Replacements in an antibody Fv against a Sphingobium DUF1488 protein

The starting design is an antibody Fv that sits across the strands and neighbouring loops of a DUF1488 domain-containing protein from Sphingobium. Every structure and outcome here is a computed prediction, with no affinity measurement behind it.

Target sequence, possibly one domain of the protein: MVGNLEVRWDTADNMGWDLQIHVNDGQSLLLALIHRTLIEKAAPHVDGDTLAKATAIRDRVEAAIASAYENGRFASVYEAGSAFVMHRGLQITAADF

Starting design: VH: QVQLVQSGSEVKKPGASVTVSCKASGYDFTFYYMHWVRQAPGQGLEWIGWIDPDDGDTNYGQKFEDRVSMTRETSISTAYMELRSLRSDDTAVYYCLTYQYTFNGSYSYWGQGTLVTVSS VL: DIQMTQSPSTLSASVGDRVTITCRASQTIDNFLAWYQQKPGKAPNILIYKASRLVNGVPARFSGGGSGTEFTLTISGLQPDDFATYYCQQSYSDSMTFGQGTKVEIK

Predicted complex (target, then binder):
Amino acid sequence: MVGNLEVRWDTADNMGWDLQIHVNDGQSLLLALIHRTLIEKAAPHVDGDTLAKATAIRDRVEAAIASAYENGRFASVYEAGSAFVMHRGLQITAADF
Amino acid sequence: QVQLVQSGSEVKKPGASVTVSCKASGYDFTFYYMHWVRQAPGQGLEWIGWIDPDDGDTNYGQKFEDRVSMTRETSISTAYMELRSLRSDDTAVYYCLTYQYTFNGSYSYWGQGTLVTVSS
Amino acid sequence: DIQMTQSPSTLSASVGDRVTITCRASQTIDNFLAWYQQKPGKAPNILIYKASRLVNGVPARFSGGGSGTEFTLTISGLQPDDFATYYCQQSYSDSMTFGQGTKVEIK
């Protein structure tokens, strides 16, 4: 855990273009979407898919998630097919790595 | 609600260039990749490439790598696809699209399409 | 680029039929395979991602299967709304390619 954040690696899922991970801040679940290119640039020599790469650099991924959270970089994540039911996403950038 | 609104149709001559724009609204533009796909009349779908709107990084299909440029302007939530050295077989409807994966599943949102006609 | 080959190119079927469309990849793509439906005059919509995961709101009569190089889309109990063209797409490589399409027509 970094700060008050729980990064739920058991929810980590490779979606092809990004890696999805659920994050619990003690009050709500947030959706971290980490663009594939960020993981590939951070782990260029790790074999495997995006999930395998992210797992190999797990501490850096968690620090990047914490950085985005601490800097208040939230996105609105709507339920599929809905404009009105919304959750918080974390906008993770290259600067967070 | 998520919307992708594309620029209007274009008629070009062989050798020219075209730029199609795609203005996004209803979501945080930099959170999801933007893809470009085309469909020639009576033909199937052809993936052109994607752009990561956050940092501007791109990936192009091998067929297009030497002729395509994808950019974006984050301040107006707009993506751009430029195709250069046009030829008649570039005549197609060009789509922008985004895939949005959420807690409850996934969905795709497509622009309305932009017809680009290349004729002499 | 990874080539995606669909079969059949065209399929004639009746309401209530079970239909199966096959997609073959030129190399392994694990399960990074999506299926799309396109109706005339409209943009495509995704039906299935990760080979077998049904998109929210897509009817349960649609199912996906396979992994590696061989994949299927199955429609159990074809409905009038299902007459459309279907495409597979791989997202395993950086060059994300579509199959050539399968048109499902009313018999």
């Amino acid at each position: 855990m970094v700060g008050n954040l729980e990064v739920r690696w058991d929810t980590a899922d490779n979606m092809g273009w990004d890696l999805q991970i659920h994050v619990n801040d003690g009050q709500s679940l947030l959706l971290a979407l980490i663009h594939r290119t960020l993981i590939e640039k951070a782990a260029p020599h790790v074999d495997g898919d995006t999930l395998a790469k992210a797992t190999a650099i797990r501490d850096r991924v968690e620090a990047a998630i914490a950085s985005a959270y601490e800097n208040g970089r939230f996105a609105s994540v709507y339920e599929a097919g809905s404009a009105f039911v919304m959750h918080r996403g974390l906008q993770i950038t290259a600067a967070d790595f | 609600q998520v919307q992708l609104v594309q620029s209007g149709s274009e008629v070009k001559k062989p050798g020219a260039s075209v730029t199609v724009s795609c203005k996004a609204s209803g979501y945080d533009f930099t959170f999801y990749y933007m893809h470009w796909v085309r469909q020639a009349p009576g033909q199937g779908l052809e993936w052109i490439g994607w752009i990561d709107p956050d940092d501007g990084d791109t990936n192009y299909g091998q067929k297009f790598e030497d002729r395509v440029s994808m950019t974006r302007e984050t301040s107006i939530s707009t993506a751009y696809m430029e195709l250069r050295s046009l030829r008649s077989d570039d005549t197609a409807v060009y789509y922008c699209l985004t895939y949005q994966y959420t807690f409850n599943g996934s969905y795709s949102y497509w622009g309305q399409g932009t017809l680009v006609t290349v004729s002499s | 680029d990874i080539q995606m080959t669909q079969s059949p190119s065209t399929l004639s079927a009746s309401v209530g039929d079970r239909v199966t469309i096959t997609c073959r990849a030129s190399q392994t793509i694990d399960n990074f395979l999506a299926w799309y439906q396109q109706k005339p005059g409209k943009a495509p919509n995704i039906l299935i991602y990760k080979a077998s995961r049904l998109v929210n709101g897509v009817p349960a009569r649609f199912s996906g299967g396979g992994s590696g190089t061989e994949f299927t889309l199955t429609i159990s109990g074809l409905q009038p709304d299902d007459f459309a063209t279907y495409y597979c797409q791989q997202s395993y490589s950086d060059s994300m390619t579509f199959g050539q399409g399968t048109k499902v027509e009313i018999k």

Residues are numbered sequentially along each chain. Heavy-chain Phe31 and Phe103 rest on largely hydrophobic patches of the target's strands. Both chains surround target Trp17, and the light chain forms salt bridges with target Asp13 and Arg36. Each step is made on, and compared with, the best design so far.

What happens with heavy-chain Asp57 to Ser, heavy-chain Asn104 to Ser and light-chain Asp94 to Glu? Asp57 grazes target Thr37, Asn104 lies against target Glu79, and Asp94 pairs with target Arg36.

Prediction: The combination is strongly deleterious. No reliable pose emerges, and the responsible replacement cannot be singled out.

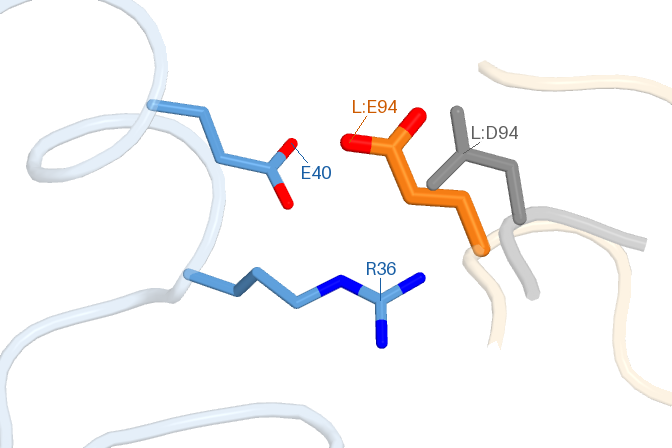
Light-chain Asp94 to Glu, overlaid on the earlier pose near target Arg36 and Glu40, with the old side chain gray, the new orange and target residues blue. Throughout, dashed lines are the polar contacts of just the one model drawn; the discussion ignores those that don't recur across predictions.

How does heavy-chain Tyr33 to Thr fare? This CDR-H1 tyrosine touches target Trp17 and His35 and hydrogen-bonds to the Trp17 backbone.

Prediction: The variant is a better predicted binder and is carried forward. Thr33 still touches Trp17 and hydrogen-bonds to His35 instead, suggesting that a small polar residue fits here more comfortably.

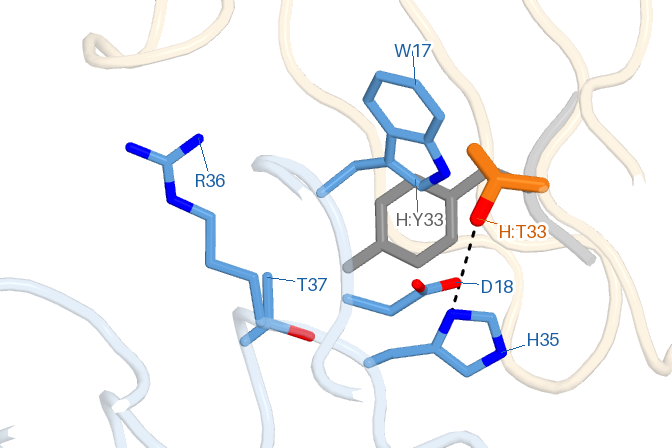
Heavy-chain Tyr33 to Thr beside target Trp17 and His35.

What about heavy-chain Asp57 to Tyr with light-chain Tyr49 to Phe? Asp57 now hydrogen-bonds to target Thr37, while Tyr49, in the framework, contacts target Met15.

Prediction: Binding is predicted to be far poorer, with no dependable pose. Both variants lacking Asp57 fare badly, but each carries other changes, so its importance is uncertain.

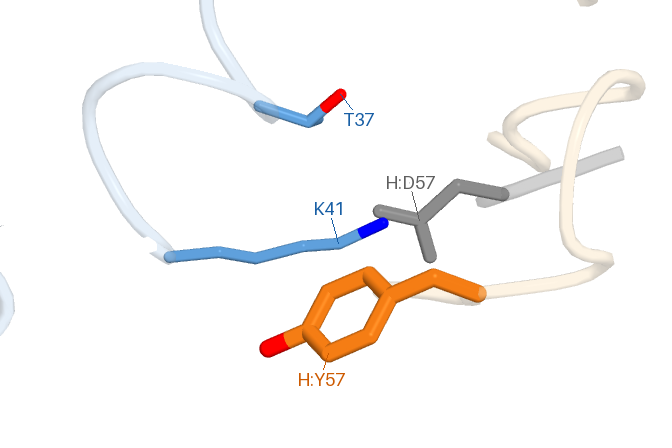
Heavy-chain Asp57 to Tyr near target Thr37 and Lys41.

What follows from heavy-chain Thr33 to Met and Thr102 to Arg? Thr33 engages target Trp17 and His35, and Thr102, in CDR-H3, touches target Val77 and Glu79.

Prediction: This is a much poorer predicted binder. Met33 only rests against His35, Arg102 touches only Val77, and heavy-chain Tyr101 leaves Trp17. The longer side chains may fit poorly, despite new light-chain contacts.

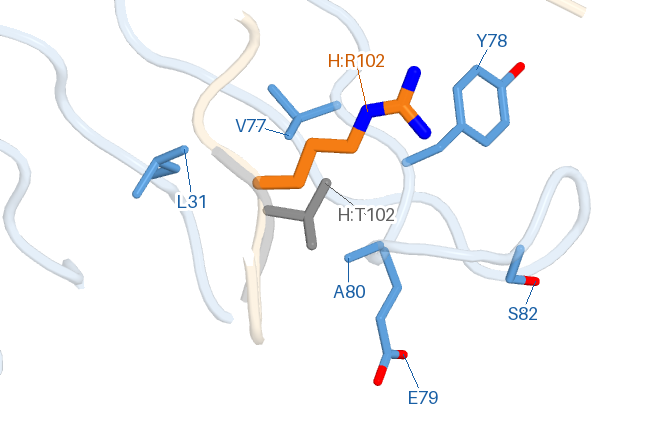
Heavy-chain Thr102 to Arg near target Val77 and Glu79.

How do heavy-chain Asp52 to Phe and Tyr107 to Arg compare? Asp52, in CDR-H2, hydrogen-bonds to target His35, and Tyr107 lies on target Ala80.

Prediction: The pair is neutral and is not kept. Phe52 contacts His35 without the hydrogen bond, Arg107 only skims Ala80 and Gly81, and heavy-chain Asn104 gains a bond to the Ala80 backbone. Gains and losses may cancel.

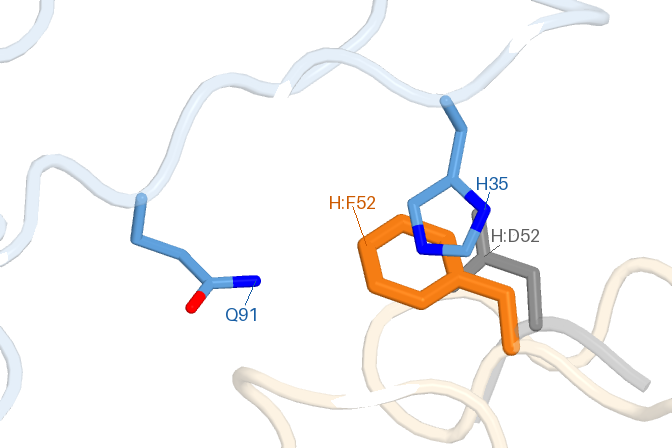
Heavy-chain Asp52 to Phe near target His35 and Gln91.

What does heavy-chain Phe31 to Tyr do? This CDR-H1 ring nestles among target Leu33, Ala75, Val77, Gly89, Leu90 and Gln91.

Prediction: The replacement is severely deleterious, leaving no credible pose. Tyrosine adds only a hydroxyl, so this snug, mostly nonpolar site probably lacks room or a partner for it.

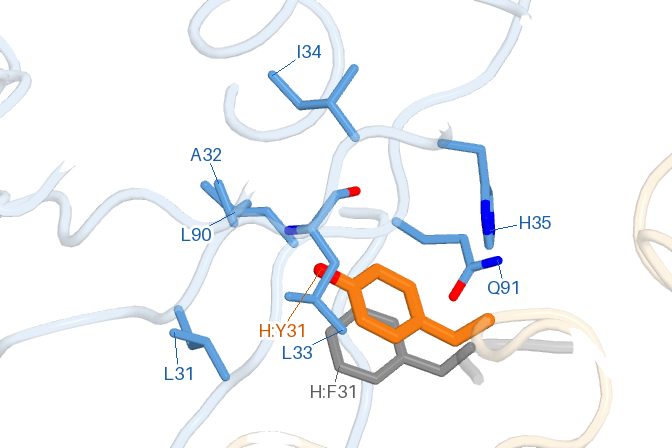
Heavy-chain Phe31 to Tyr, overlaid on the earlier pose near target Leu33, Leu90 and Gln91.

What comes of heavy-chain Phe103 to Arg with light-chain Tyr92 to Leu? Phe103 covers target His22, Leu29, Leu30, Leu31 and His87, while the Tyr92 backbone hydrogen-bonds to target Arg36.

Prediction: A far poorer predicted binder results, and its placement is uncertain. Putting a charge on a leucine-rich patch is the likelier cause, though it is not tested alone.

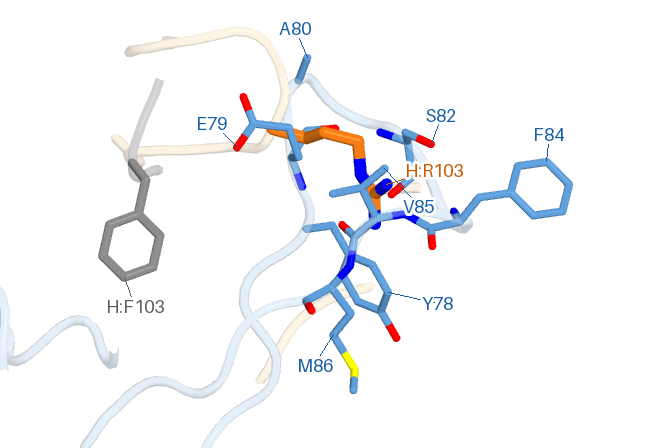
Heavy-chain Phe103 to Arg, overlaid on the earlier pose near target Tyr78, Glu79 and Phe84.

And heavy-chain Phe31 to Ile with light-chain Arg53 to Lys? Phe31 occupies the site around target Leu33 and Val77, and Arg53, in CDR-L2, forms a salt bridge with target Asp13.

Prediction: Together they are strongly deleterious. The pose shifts, Ile31 lands on target Gln91 and Thr93, and Lys53 loses the bridge and just brushes target Met15. Keeping hydrophobicity and charge is apparently insufficient when the shapes change.

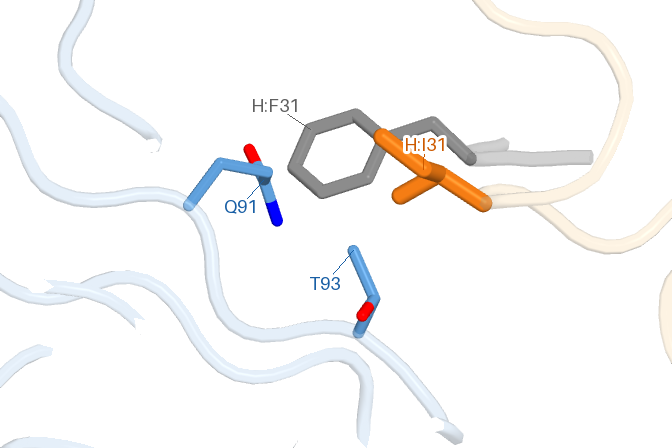
Heavy-chain Phe31 to Ile near target Gln91 and Thr93, with the old binder overlaid on the new pose.

What is the effect of light-chain Lys50 to Asn? This CDR-L2 lysine pairs with target Asp13 and hydrogen-bonds to the backbone of target Asn14.

Prediction: Predicted binding becomes far poorer, and no trustworthy pose remains. Short, uncharged asparagine cannot form the salt bridge, which probably helps anchor the light chain.

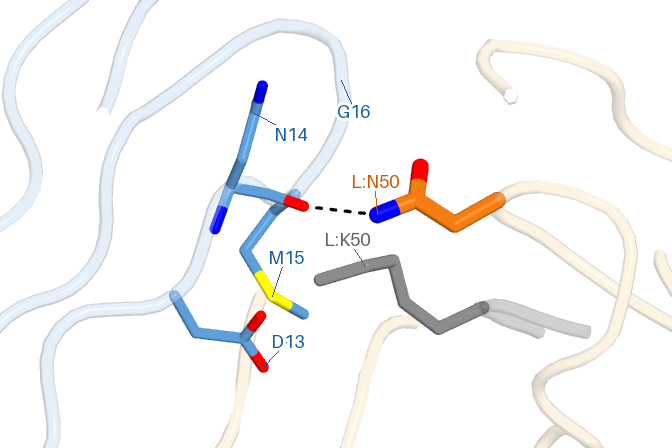
Light-chain Lys50 to Asn near target Asp13 and Asn14.

How do heavy-chain Tyr101 to Phe and light-chain Tyr92 to Asn turn out? Tyr101 lies against target Met15 and Trp17, and Tyr92 bonds to target Arg36 through its backbone.

Prediction: The step is deleterious. Phe101 keeps both neighbours, but Asn92 hardly reaches Arg36. That lost hydrogen bond may be the cost, although the missing hydroxyl at 101 could also matter.

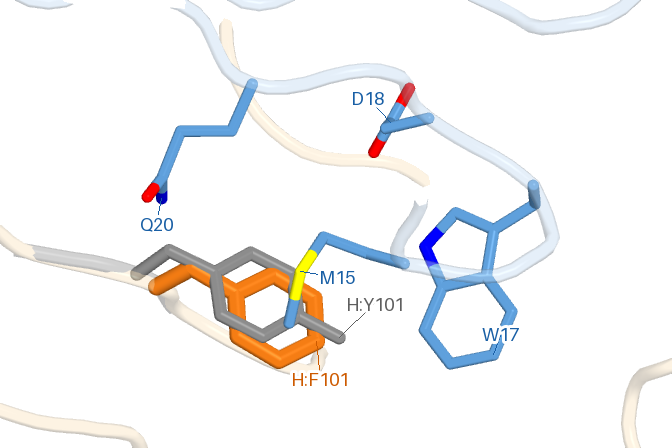
Heavy-chain Tyr101 to Phe beside target Met15 and Trp17.

What happens with heavy-chain Gly105 to Tyr? This CDR-H3 glycine has no lasting contact with the target.

Prediction: The replacement is neutral and is set aside. Tyr105 reaches target Ala80, but covering this small loop residue seems to add little.

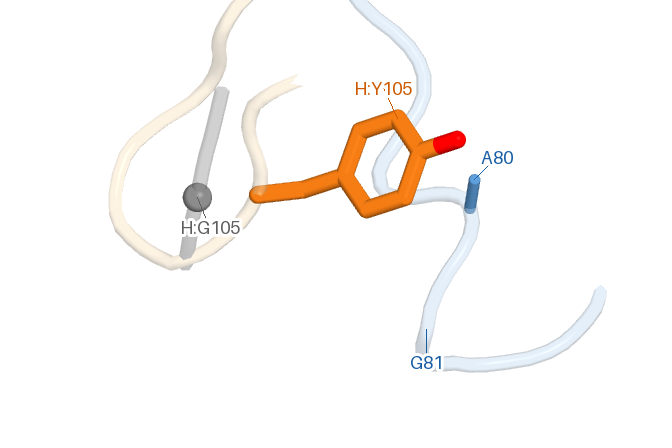
Heavy-chain Gly105 to Tyr near target Ala80 and Gly81.

What about heavy-chain Asp52 to Leu, Asp54 to Tyr and Tyr99 to Phe? Asp52 bonds to target His35, Asp54 grazes target Gln91, Ile92 and Thr93, and Tyr99 touches target Trp17.

Prediction: The trio is beneficial and becomes the best design so far. Leu52 rests on His35 and Tyr54 on Gln91 and Thr93, while Phe99 has no consistent contact. Heavy-chain Tyr101 trades Trp17 for a bond to the target Met15 backbone, and light-chain Ser91 bonds to target Arg36. Fuller packing by CDR-H2 may explain the gain, but no replacement is isolated.

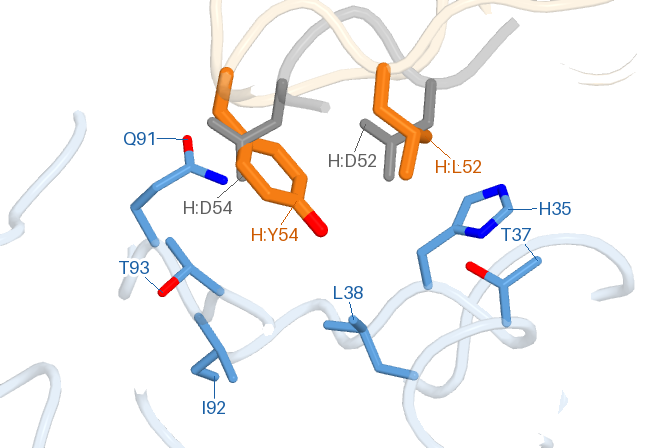
Heavy-chain Asp54 to Tyr and Asp52 to Leu near target His35, Gln91 and Thr93.

How do heavy-chain Asp28 to Thr and Phe31 to Tyr fare? Asp28 touches target Ala75 and bonds to the backbone of target Ser76, beside the patch that Phe31 fills.

Prediction: The variant is a much poorer predicted binder, without a convincing pose. Tyr31 does this by itself earlier, so little can be inferred about Thr28.

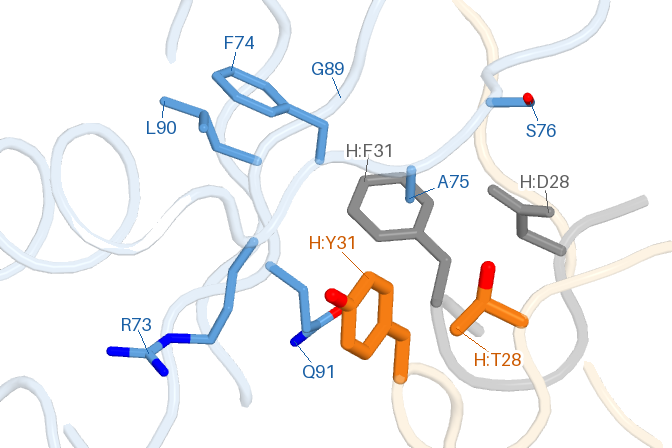
Heavy-chain Phe31 to Tyr and Asp28 to Thr near target Ala75, Ser76 and Gln91.

What follows from light-chain Phe32 to Leu and Ser95 to Pro? Phe32, in CDR-L1, lies on target Asn14 and Gly16, while Ser95, in CDR-L3, makes no stable contact.

Prediction: This better predicted binder is carried forward. Leu32 and light-chain Lys50 both add contact with target Met15, and heavy-chain Phe99 settles on target Trp17, although heavy-chain Tyr101 loses its bond to Met15. Leucine may fit the target loop more closely, or Pro95, still out of contact, may stiffen CDR-L3.

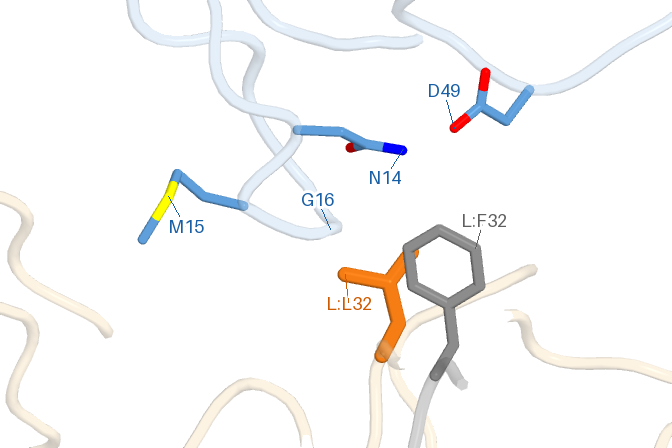
Light-chain Phe32 to Leu beside target Asn14, Met15 and Gly16.

What comes of heavy-chain Thr102 to Phe with light-chain Ser93 to Glu? Thr102 touches target Val77 and hydrogen-bonds to target Glu79, and Ser93 now just skims target Arg36.

Prediction: The pair is neutral and is not adopted. Phe102 moves to target Ala80, and Glu93 forms no salt bridge. Hydrogen bonds from heavy-chain 102, 103 and 104 to Glu79 disappear, and the contacts do not explain why this costs so little.

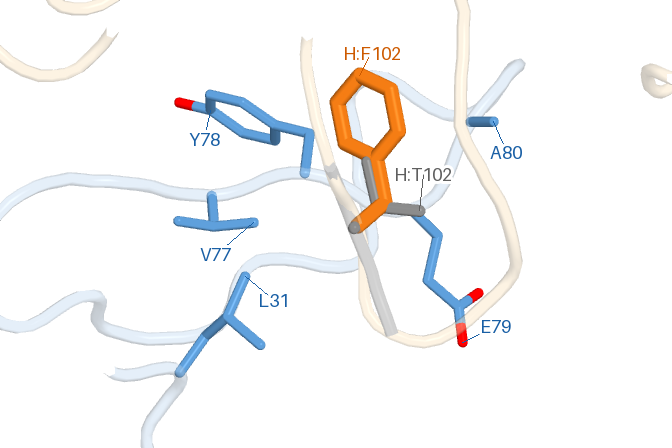
Heavy-chain Thr102 to Phe near target Val77, Glu79 and Ala80.

What does light-chain Tyr92 to Val do? Tyr92 holds target Arg36 by a backbone hydrogen bond.

Prediction: The change is neutral, so Tyr92 stays. Val92 keeps the bond, though heavy-chain Asn104 loses one to target Glu79. The backbone's position seems to matter more than the ring.

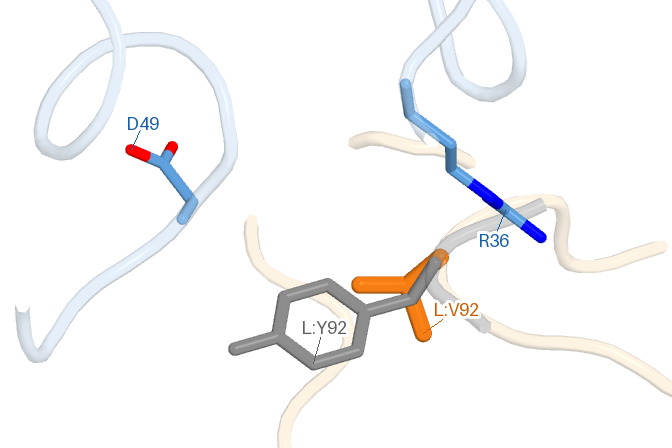
Light-chain Tyr92 to Val near target Arg36 and Asp49.

What is the effect of light-chain Asp94 to Asn? This CDR-L3 aspartate forms a salt bridge with target Arg36.

Prediction: It is deleterious. Asn94 has no persistent contact, and light-chain Leu32 slips off target Met15. Since the two side chains are similar in size, the lost charge is the probable cause.

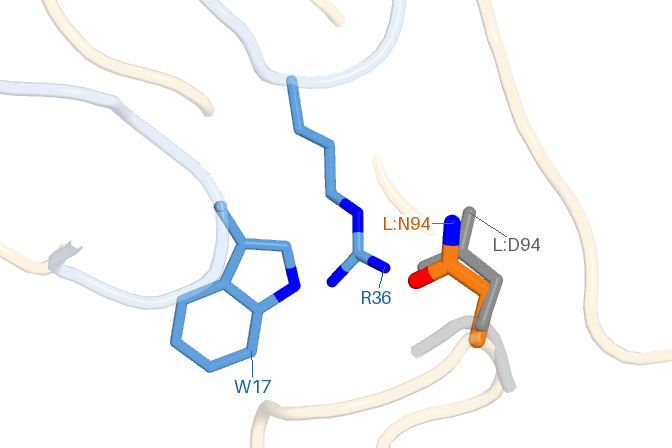
Light-chain Asp94 to Asn near target Trp17 and Arg36.

The best design overall carries heavy-chain Thr33, Leu52, Tyr54 and Phe99 with light-chain Leu32 and Pro95. It is a far better predicted binder than the start, with a confidently modelled interface.

Final design: VH: QVQLVQSGSEVKKPGASVTVSCKASGYDFTFYTMHWVRQAPGQGLEWIGWILPYDGDTNYGQKFEDRVSMTRETSISTAYMELRSLRSDDTAVYYCLTFQYTFNGSYSYWGQGTLVTVSS VL: DIQMTQSPSTLSASVGDRVTITCRASQTIDNLLAWYQQKPGKAPNILIYKASRLVNGVPARFSGGGSGTEFTLTISGLQPDDFATYYCQQSYSDPMTFGQGTKVEIK

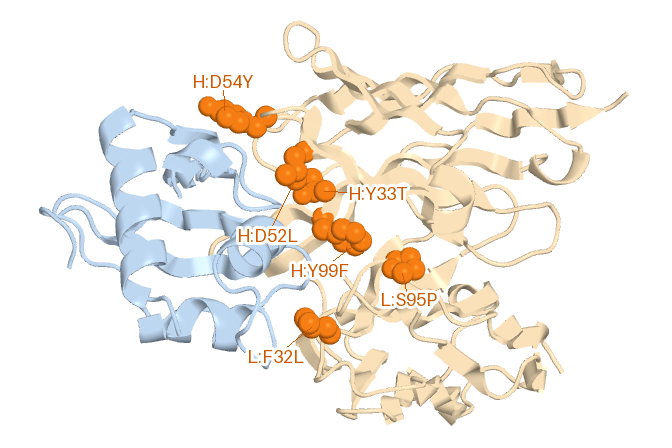
The final complex, with the target pale blue, the binder pale orange and side chains that differ from the start as orange spheres.

Against this target, the predictions favor phenylalanine at heavy-chain 31 and, less directly, at 103, covering the hydrophobic strand patches. They favor complementary charges from the light chain, with Lys50 and probably Arg53 facing target Asp13, and Asp94 facing target Arg36. Small threonine is preferred to tyrosine at heavy-chain 33, though it has no steady contact in the final model. As parts of combinations, heavy-chain Leu52 and Tyr54 suit target His35, Gln91 and Thr93, and light-chain Leu32 suits the loop around target Met15.

The predictions argue against a hydroxyl at heavy-chain 31, against removing the charge at light-chain 50 or 94, and, more tentatively, against a charge at heavy-chain 103. Extra bulk near target Ala80 brings no predicted gain.